A histidine on one of the target's helices stands out at this site, its ring able both to form hydrogen bonds and to rest against nonpolar side chains. The target is a putative phosphatase from Corynebacterium, possibly just one domain of it, and its partner is a 64-residue minibinder. Every structure and outcome here comes from a model's predictions, with nothing measured by experiment.

Target sequence: MSILLLDVDGTLIDSLPGIRAGFLHTLDQMGWEHPSEEFTRLIAGPPMEVTLQKVGMTPEQAREGLGIYLDYTAGGGWADATTFPGMLDLVRTWKEQGLTLATATSKGEGFARKILDREGFLPYLDFLGAAEEDGQRRSKTAVIDYVLSSNGWKGQTSDILMVGDRSHDIEGAAHFHLDTVAVSWGYGTADEWAHARYIAHTPQELEGIVHDWLHNTSSTRG

Starting binder: MELTERQRRQLEALKAAFEANGVSFDPEDFGIDDMTEEEYAEFFEMEKNILRSQFGVDEAVFDV

The predicted pose of the binder on its target:
């Protein structure tokens, strides 16, 4: 059985517009100055609470800000996102090829389900791995643990390839001995990808990498 | 390699921190006995990075 773990934000879905708008809305509501555009481009991926502390909020202020951010997102911000060109077709092709597909996203499960449904991904996903809004499963590593445990996949990590755009994807996958493909069209930087087994610069390149991985993995096990 | 007492305390600190955040941690899953000292040091730095960057754990908890 060959399994892909797929990040959502920065891999399948270009969600930075909604995340950025919600973040800036939160800062406005709390009377905070906006950080640089460079900082703002890197906020997709890390938990929003961590990002709010990086701009100088105390943990208590960051929790208040998180509430404001989540209200903005629930009120419509979740929908300010689009599928990266080619990714829906590619996910459909992988499912038709017989791959098992699961997400592993730090996005809250309710919002992840809404956007994946709207964009047409849900029929192809065998498992939706996402963050809890008010539980301990909030980071990439915790989500990957949840996905592996829920499906009994911890004994077959050589059959799993993680696809993501940020260092959290690569580090979280490495914790469980999973290989990774870093995608360059998302929100990460080249320094973040240094420990990825593969780097894809287009969906077509990603398709070729996965194809080669499937044939090498099957042959090695065979 | 044989674990030093400090390395044993480091692994206990990693386990406690991951489990407090809902992630299982078993040092045997990483093959630590087969690591060189350099490989162990890289492993420990990676695991601290995960805890700091993804879970907000203060690195001072690993000053054992």
């Amino acid at each position: 059985m060959s399994i892909l773990l797929l990040d959502v934000d920065g891999t399948l879905i270009d969600s930075l517009p909604g995340i950025r708008a919600g973040f800036l809305h939160t800062l406005d509501q709390m009377g905070w100055e906006h950080p640089s555009e460079e900082f703002t481009r890197l906020i997709a991926g890390p938990p929003m609470e961590v990002t709010l502390q990086k701009v100088g909020m105390t943990p208590e202020q960051a929790r208040e800000g998180l509430g404001i951010y989540l209200d903005y997102t629930a009120g419509g911000g979740w929908a300010d996102a689009t599928t990266f060109p080619g990714m829906l077709d590619l996910v459909r092709t992988w499912k038709e090829q017989g791959l098992t597909l699961a997400t592993a996203t730090s996005k809250g499960e309710g919002f992840a389900r809404k956007i994946l449904d709207r964009e047409g991904f849900l029929p192809y996903l065998d498992f939706l791995g996402a963050a809890e809004e008010d539980g301990q499963r909030r980071s990439k590593t915790a989500v990957i643990d949840y996905v592996l445990s829920s499906n009994g996949w911890k004994g077959q990590t050589s059959d799993i390839l993680m696809v993501g755009d940020r260092s959290h994807d690569i580090e979280g996958a490495a914790h469980f001995h999973l290989d990774t493909v870093a995608v360059s069209w998302g929100y990460g930087t080249a320094d973040e990808w240094a420990h990825a087994r593969y780097i894809a610069h287009t969906p077509q390149e990603l398709e070729g990498i996965v194809h080669d991985w499937l044939h090498n993995t099957s042959s090695t096990r065979g | 390699m044989e674990l030093t007492e400090r390395q044993r305390r480091q692994l206990e600190a990693l386990k406690a921190a991951f489990e407090a955040n809902g992630v299982s941690f078993d040092p045997e899953d990483f093959g630590i006995d087969d690591m060189t000292e350099e490989e162990y040091a890289e492993f420990f730095e990676m695991e601290k990075n995960i805890l700091r960057s993804q879970f907000g754990v203060d690195e001072a908890v690993f000053d054992v």

That histidine is H175. The binder approaches it with two helices and the loop between them, and also reaches the target's T141, A142, D145 and H168. Each mutant is made from the current lead, initially the starting binder, and compared with it. Mutations always refer to binder residues.

## Reversing a charge

What happens when E47→K turns an acid in the second helix into a base? The mutation is computed to be unfavorable, and is dropped. E47 lies against the target's H175 and hydrogen-bonds to it, whereas the lysine mutant cannot be placed with confidence. A carboxylate can accept a hydrogen bond from histidine and a charged lysine cannot, which may explain the loss.

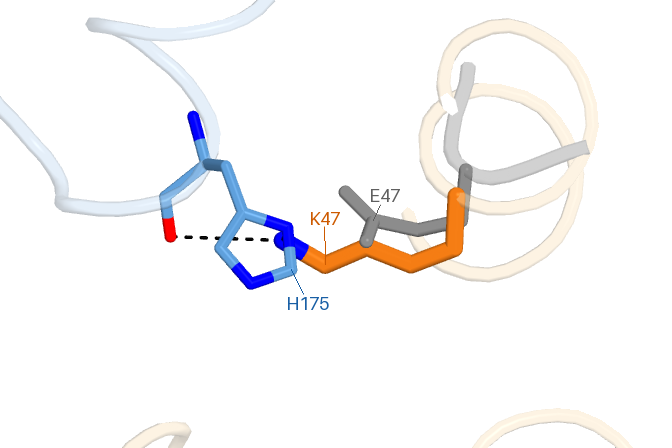
E47→K beside H175, with the old side chain in gray, the new one in orange and the target in blue. Each close-up shows one of several predicted models, with close polar atoms joined by dashes; the text goes by what most predictions agree on, which may be fewer bonds.

## A polar ring in the loop

Does F25→H make a difference? It is predicted to be tolerated, with no clear gain, so F25 stays. Phenylalanine rests against the target's H175, while histidine only grazes it, and the binder's I50 also loses its contact there. This edge of the interface apparently has some slack.

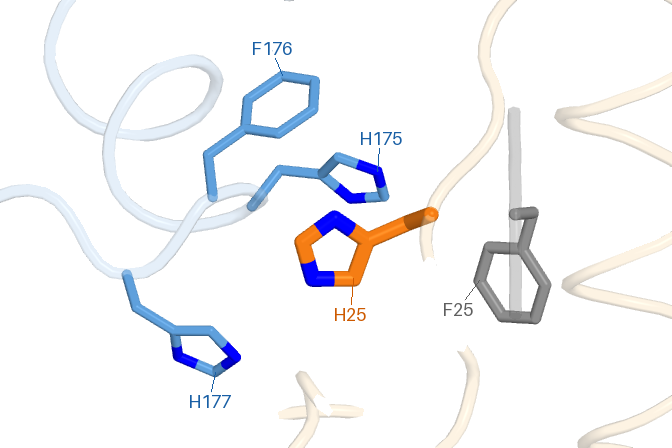
F25→H with the target's H175, F176 and H177.

## Tyrosine for glutamine

How does Q54→Y fare in the second helix? It scores below the current lead. Q54 hydrogen-bonds to the backbone of the target's T141 and H168 and to the T141 side chain, while leaning on H168. With tyrosine, the model finds no reliable binding arrangement. A bulky ring probably cannot reproduce the bonds of a slender amide that both donates and accepts.

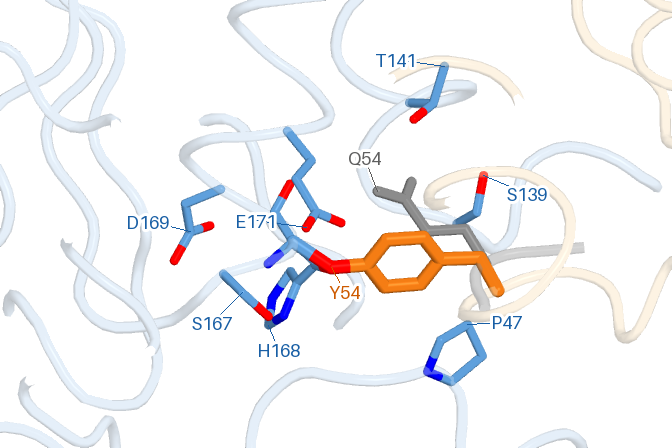
Q54→Y among target residues including T141, H168 and E171.

## An acid in the loop

What does V23→E bring? This mutant is less likely to bind, by the model. V23 nestles against the target's T141, A142 and D145, and with glutamate the position of the binder becomes uncertain. Placing a larger, negative group in that spot, next to an aspartate, is a plausible cost.

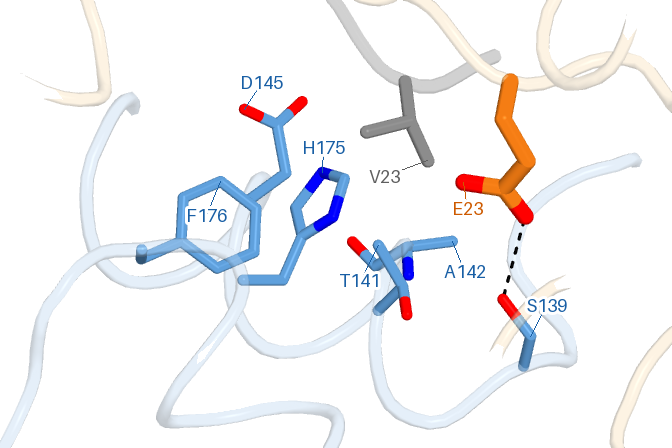
V23→E with nearby target residues including T141, A142 and D145.

## From ring to chain

And F55→M, late in the second helix? It is expected to enhance affinity greatly, and becomes the current lead. Methionine touches the target's S139 and T141 just as phenylalanine does, and the binder's S24 actually loses a hydrogen bond to the target's K154. The contacts alone do not explain the gain, though a flexible chain may fit these small residues better than a rigid ring.

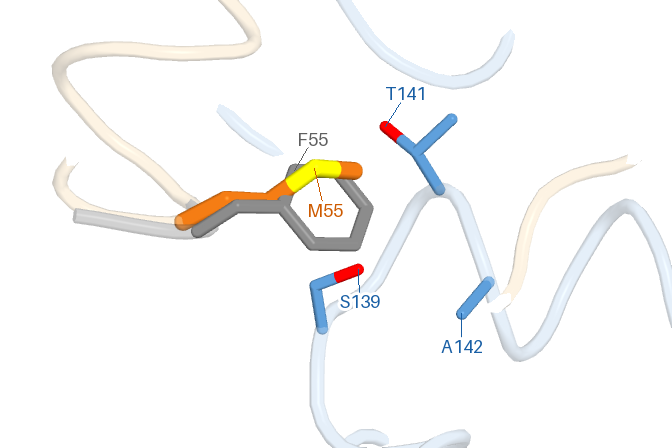
F55→M beside the target's S139, T141 and A142.

## Toward the two ends

What follows from Q10→R/D58→P, in the first helix and the tail? The pair is predicted to be advantageous, and both mutations are carried forward. Neither position holds a steady contact with the target, before or after. The effect may lie in the binder's own shape or charge, and cannot be assigned to either mutation alone.

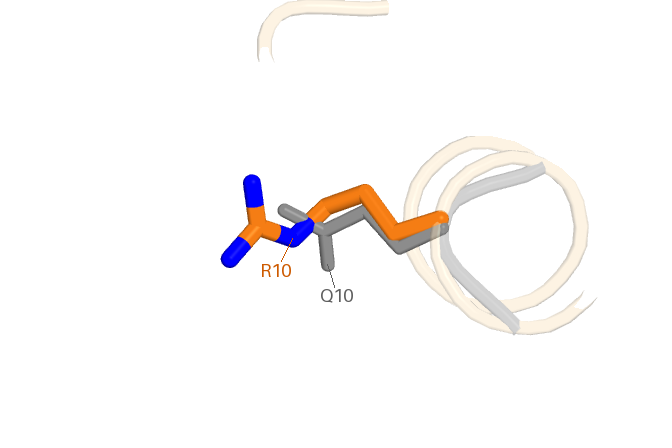
Q10→R, with the old binder overlaid on the new pose and no target residue near enough to draw.

## Aspartate for serine

Does S53→D shift the balance? It scores about level with the current lead and is not kept. S53, in the second helix, brushes the target's V50, H168 and E171. Aspartate puts a negative charge near E171, while the binder's M46 gains contact with the target's A174. Any repulsion may be mild or offset.

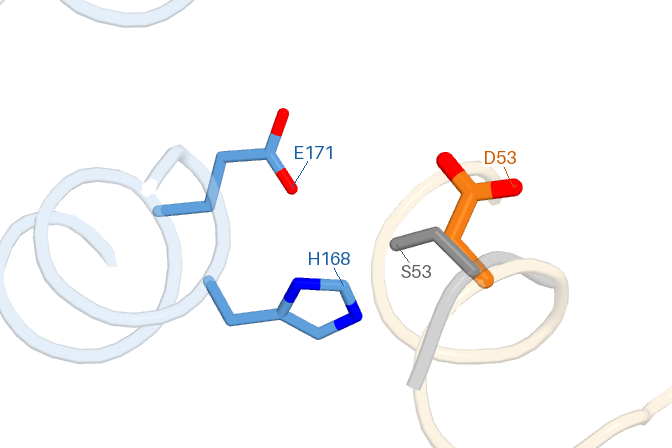
S53→D near the target's H168 and E171.

## Histidine for glutamine

What about a smaller ring than tyrosine, with Q54→H? The mutation is predicted to be severely damaging. Histidine hydrogen-bonds to the target's T141 and E171 and lies against H168 and E171, which sounds respectable. Yet glutamine's bonds to the backbone of T141 and H168 are gone. Taken with the tyrosine result, this suggests that new side-chain contacts cannot replace those bonds.

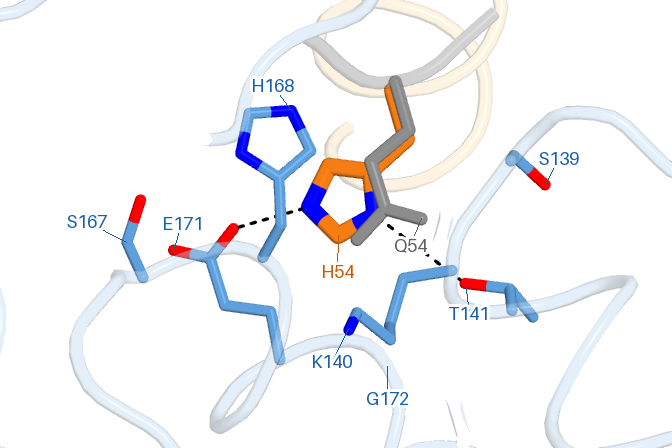
Q54→H among target residues including T141, H168 and E171.

## From chain to ring

How does the model judge M46→F, in the second helix? The mutant scores above the current lead and takes its place. Methionine only skims the target's A174 and H175, whereas phenylalanine settles against E171 and A174, and the binder's N49 gains a hydrogen bond to E171. The broad ring probably covers this stretch of target helix more fully.

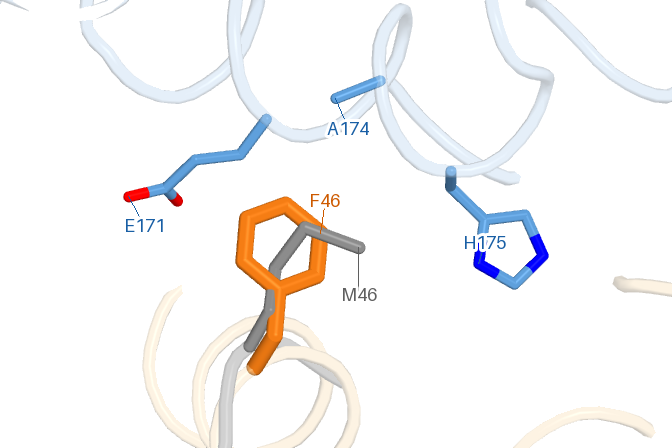
M46→F beside the target's E171, A174 and H175.

## Two hydroxyl groups

Where does A20→S/M55→T leave the design? It is far less likely to bind, by the model. Serine keeps alanine's backbone hydrogen bond to the target's Q136, but threonine only brushes the target's V50 and S139, giving up methionine's contact with T141.

The binder's S53 and Q54 gain hydrogen bonds, while its F30 loses contact with H175, and F46 and N49 let go of E171. The shorter side chain at 55 is a reasonable suspect, although this mutant does not separate the two mutations.

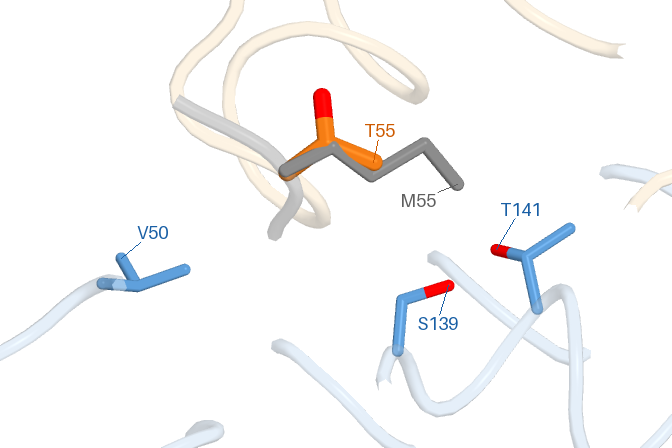
M55→T with the target's V50, S139 and T141.

## Isoleucine in the first helix

Is one nonpolar residue like another in F18→I? The swap is expected to reduce affinity. F18 rests on the target's H175, which isoleucine scarcely reaches. The length and flat face of the aromatic ring seem to matter here.

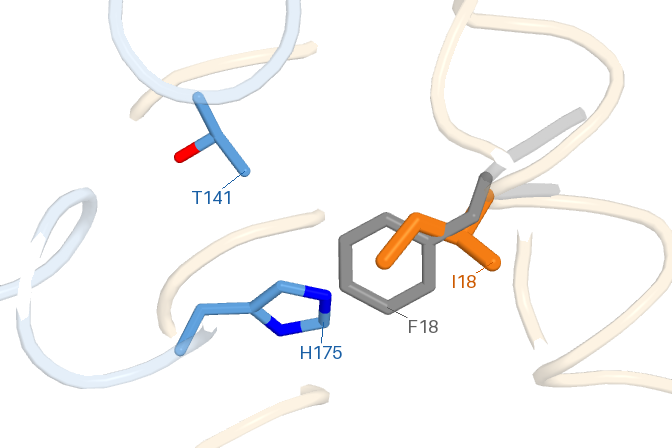
F18→I near the target's T141 and H175.

## A mutation in each helix

What comes of E19→P/F46→H? The combination is computed to be unfavorable. Position 19 stays at the fringe of the target's Q136, histidine keeps phenylalanine's contacts with E171 and A174, and the binder's S24 gains hydrogen bonds to D145 and K154. These contacts do not account for the decline. Proline may strain the first helix, or a polar ring may suit position 46 less well.

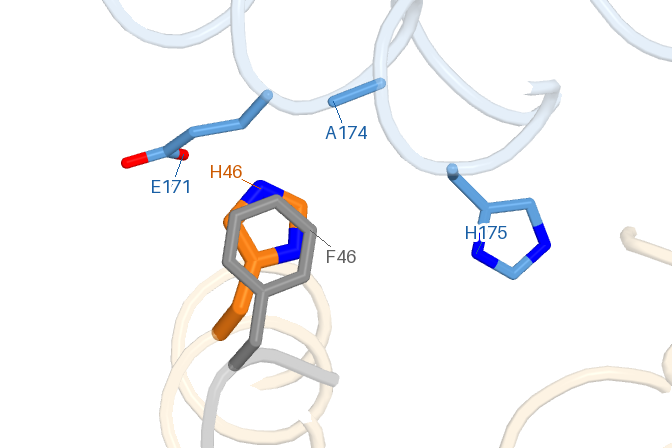
F46→H beside the target's E171, A174 and H175.

## Alanine and leucine together

How does D29→A/F46→L compare? It scores far below the current lead. Loop position 29 makes only glancing contact with the target's H177 either way. Leucine still meets E171 and A174, but the binder's N49 loses its hydrogen bond to E171. Phenylalanine may support that bond better, though the loss of aspartate could also contribute.

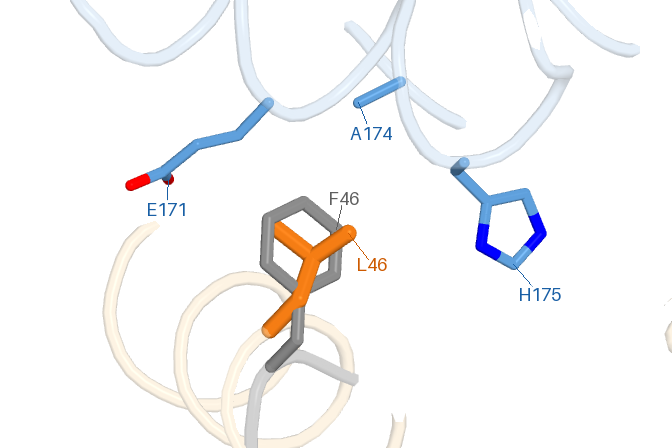
F46→L with the target's E171, A174 and H175.

## A side chain at position 22

What if the loop's glycine grows, as in G22→M? The mutation is expected to reduce affinity sharply. G22 sits lightly against the target's Q136, A142 and D145, and the methionine mutant yields no dependable placement. The loop may need a backbone shape that glycine adopts easily, or there may be little room for a side chain.

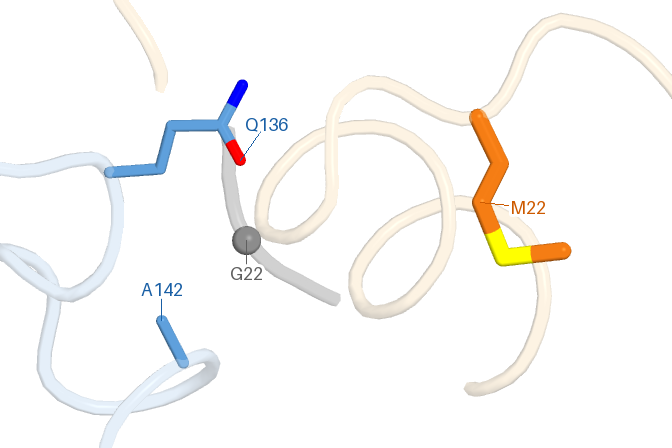
G22→M overlaid on the earlier design's pose, near the target's Q136 and A142.

## A branch at position 55

Can leucine stand in for methionine, in M55→L? The model predicts this to be highly damaging. Leucine keeps the contact with the target's S139 but misses T141, as does the binder's I50, even though S24 gains hydrogen bonds to D145 and K154. Since methionine also outdoes phenylalanine, its long, unbranched shape appears to count for more than being nonpolar.

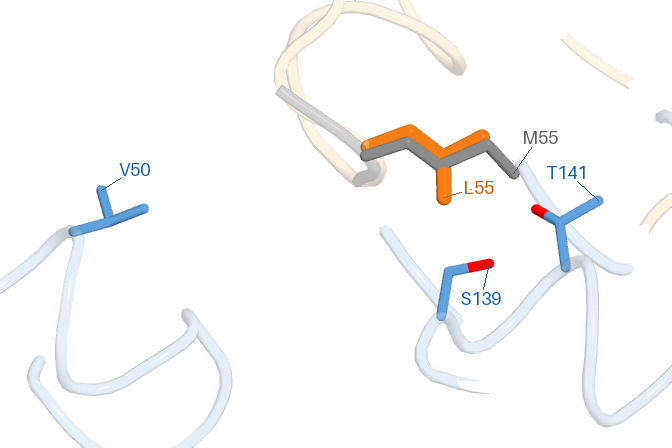
M55→L near the target's V50, S139 and T141.

## Glycine and asparagine together

What is the effect of A20→G/S24→N, at the end of the first helix and in the loop? The pair is computed to be roughly neutral, and the current lead stands. Position 20 still hydrogen-bonds to the target's Q136, and position 24 to D145. Both bonds use the binder's backbone, which probably explains why these side chains can change.

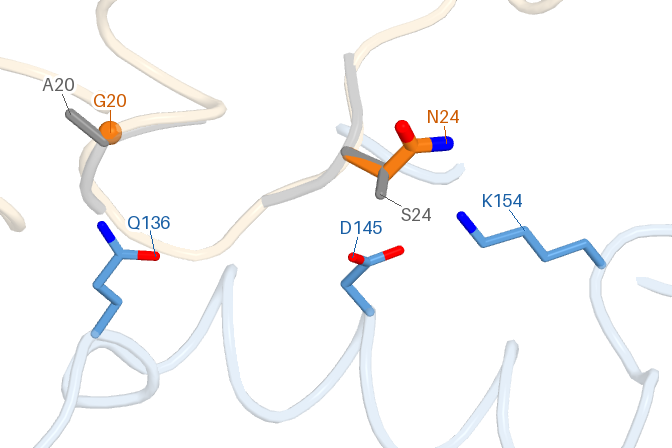
S24→N and A20→G with the target's Q136, D145 and K154.

## Histidine for valine

Does V23→H behave differently from the earlier glutamate? It is computed to be strongly unfavorable. Valine's snug contact with the target's T141, A142 and D145 again gives way to a complex the model cannot settle. Charge repulsion is therefore unlikely to be the whole story, as both replacements are larger and more polar than valine.

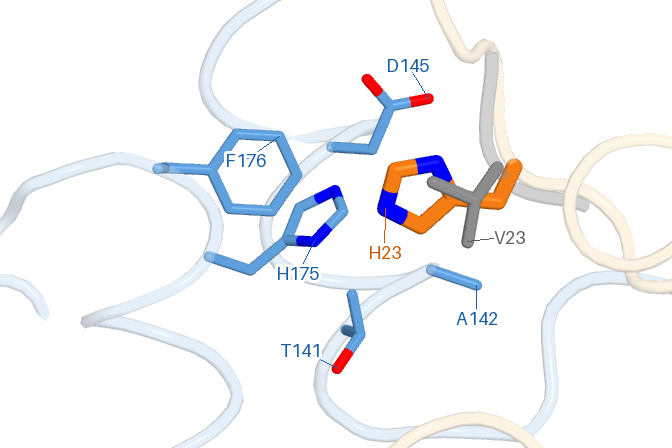
V23→H among target residues including T141, A142 and D145.

## Two nonpolar residues in the loop

What does the model make of G22→W/D29→L? The mutant scores well below the current lead, by a large margin. Both positions go from faint to firmer contact, with tryptophan lying on the target's Q136 and the leucine backbone hydrogen-bonding to H177. The binder's V23 and S24 gain contacts too.

However, its A20 loses the bond to Q136, F25 leaves H175 and I50 leaves T141. A displaced loop would fit the G22→M result, but the two mutations are not separated here.

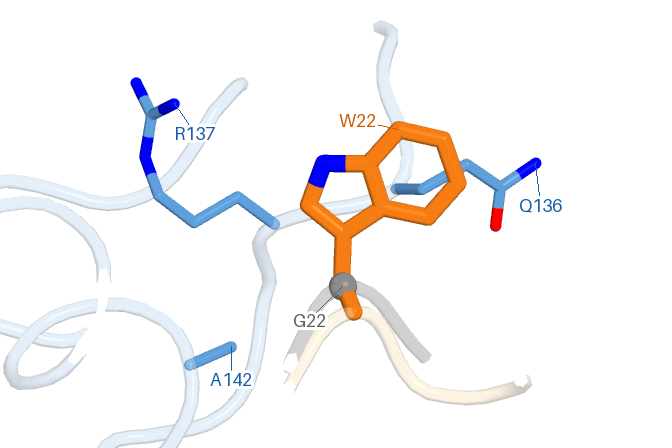
G22→W beside the target's Q136, R137 and A142.

## What the target wants

The best design overall carries Q10→R/M46→F/F55→M/D58→P. It scores far above the starting binder, and its interface is predicted with confidence.

Final binder: MELTERQRRRLEALKAAFEANGVSFDPEDFGIDDMTEEEYAEFFEFEKNILRSQMGVPEAVFDV

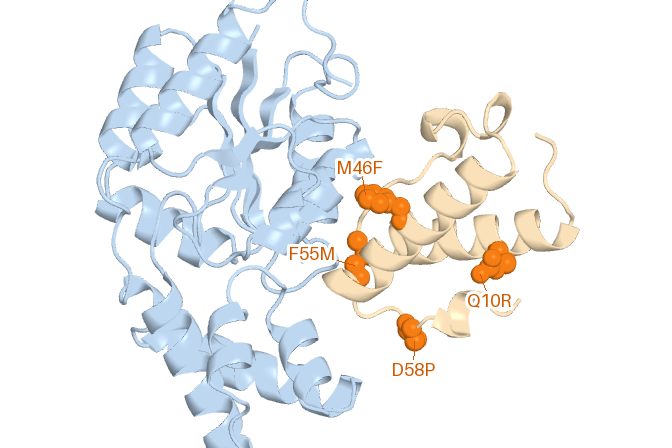
The final complex, with the target in pale blue, the binder in pale orange and side chains that differ from the start as orange spheres.

Around the target's H175, the predictions favor an aromatic F18 and a hydrogen-bond acceptor at E47, joined by F25, F30 and I50, with histidine tolerated at 25. Around the target's T141, they favor a compact, nonpolar V23, an unbranched M55 and the amide of Q54, which reaches the target's backbone. Along the target's E171 and A174, they favor the ring of F46, accompanied by a hydrogen bond from N49. Positions 20, 24 and 53 accept the changes seen in the neutral mutants, and R10 and P58 help as a pair without steady target contact.

The predictions argue against bulk at binder position 22, larger polar residues at 23, lysine at 47, rings at 54 and leucine or phenylalanine at 55. Extra hydrogen bonds are a poor guide on their own, since several mutants gain them and are still predicted to bind less well.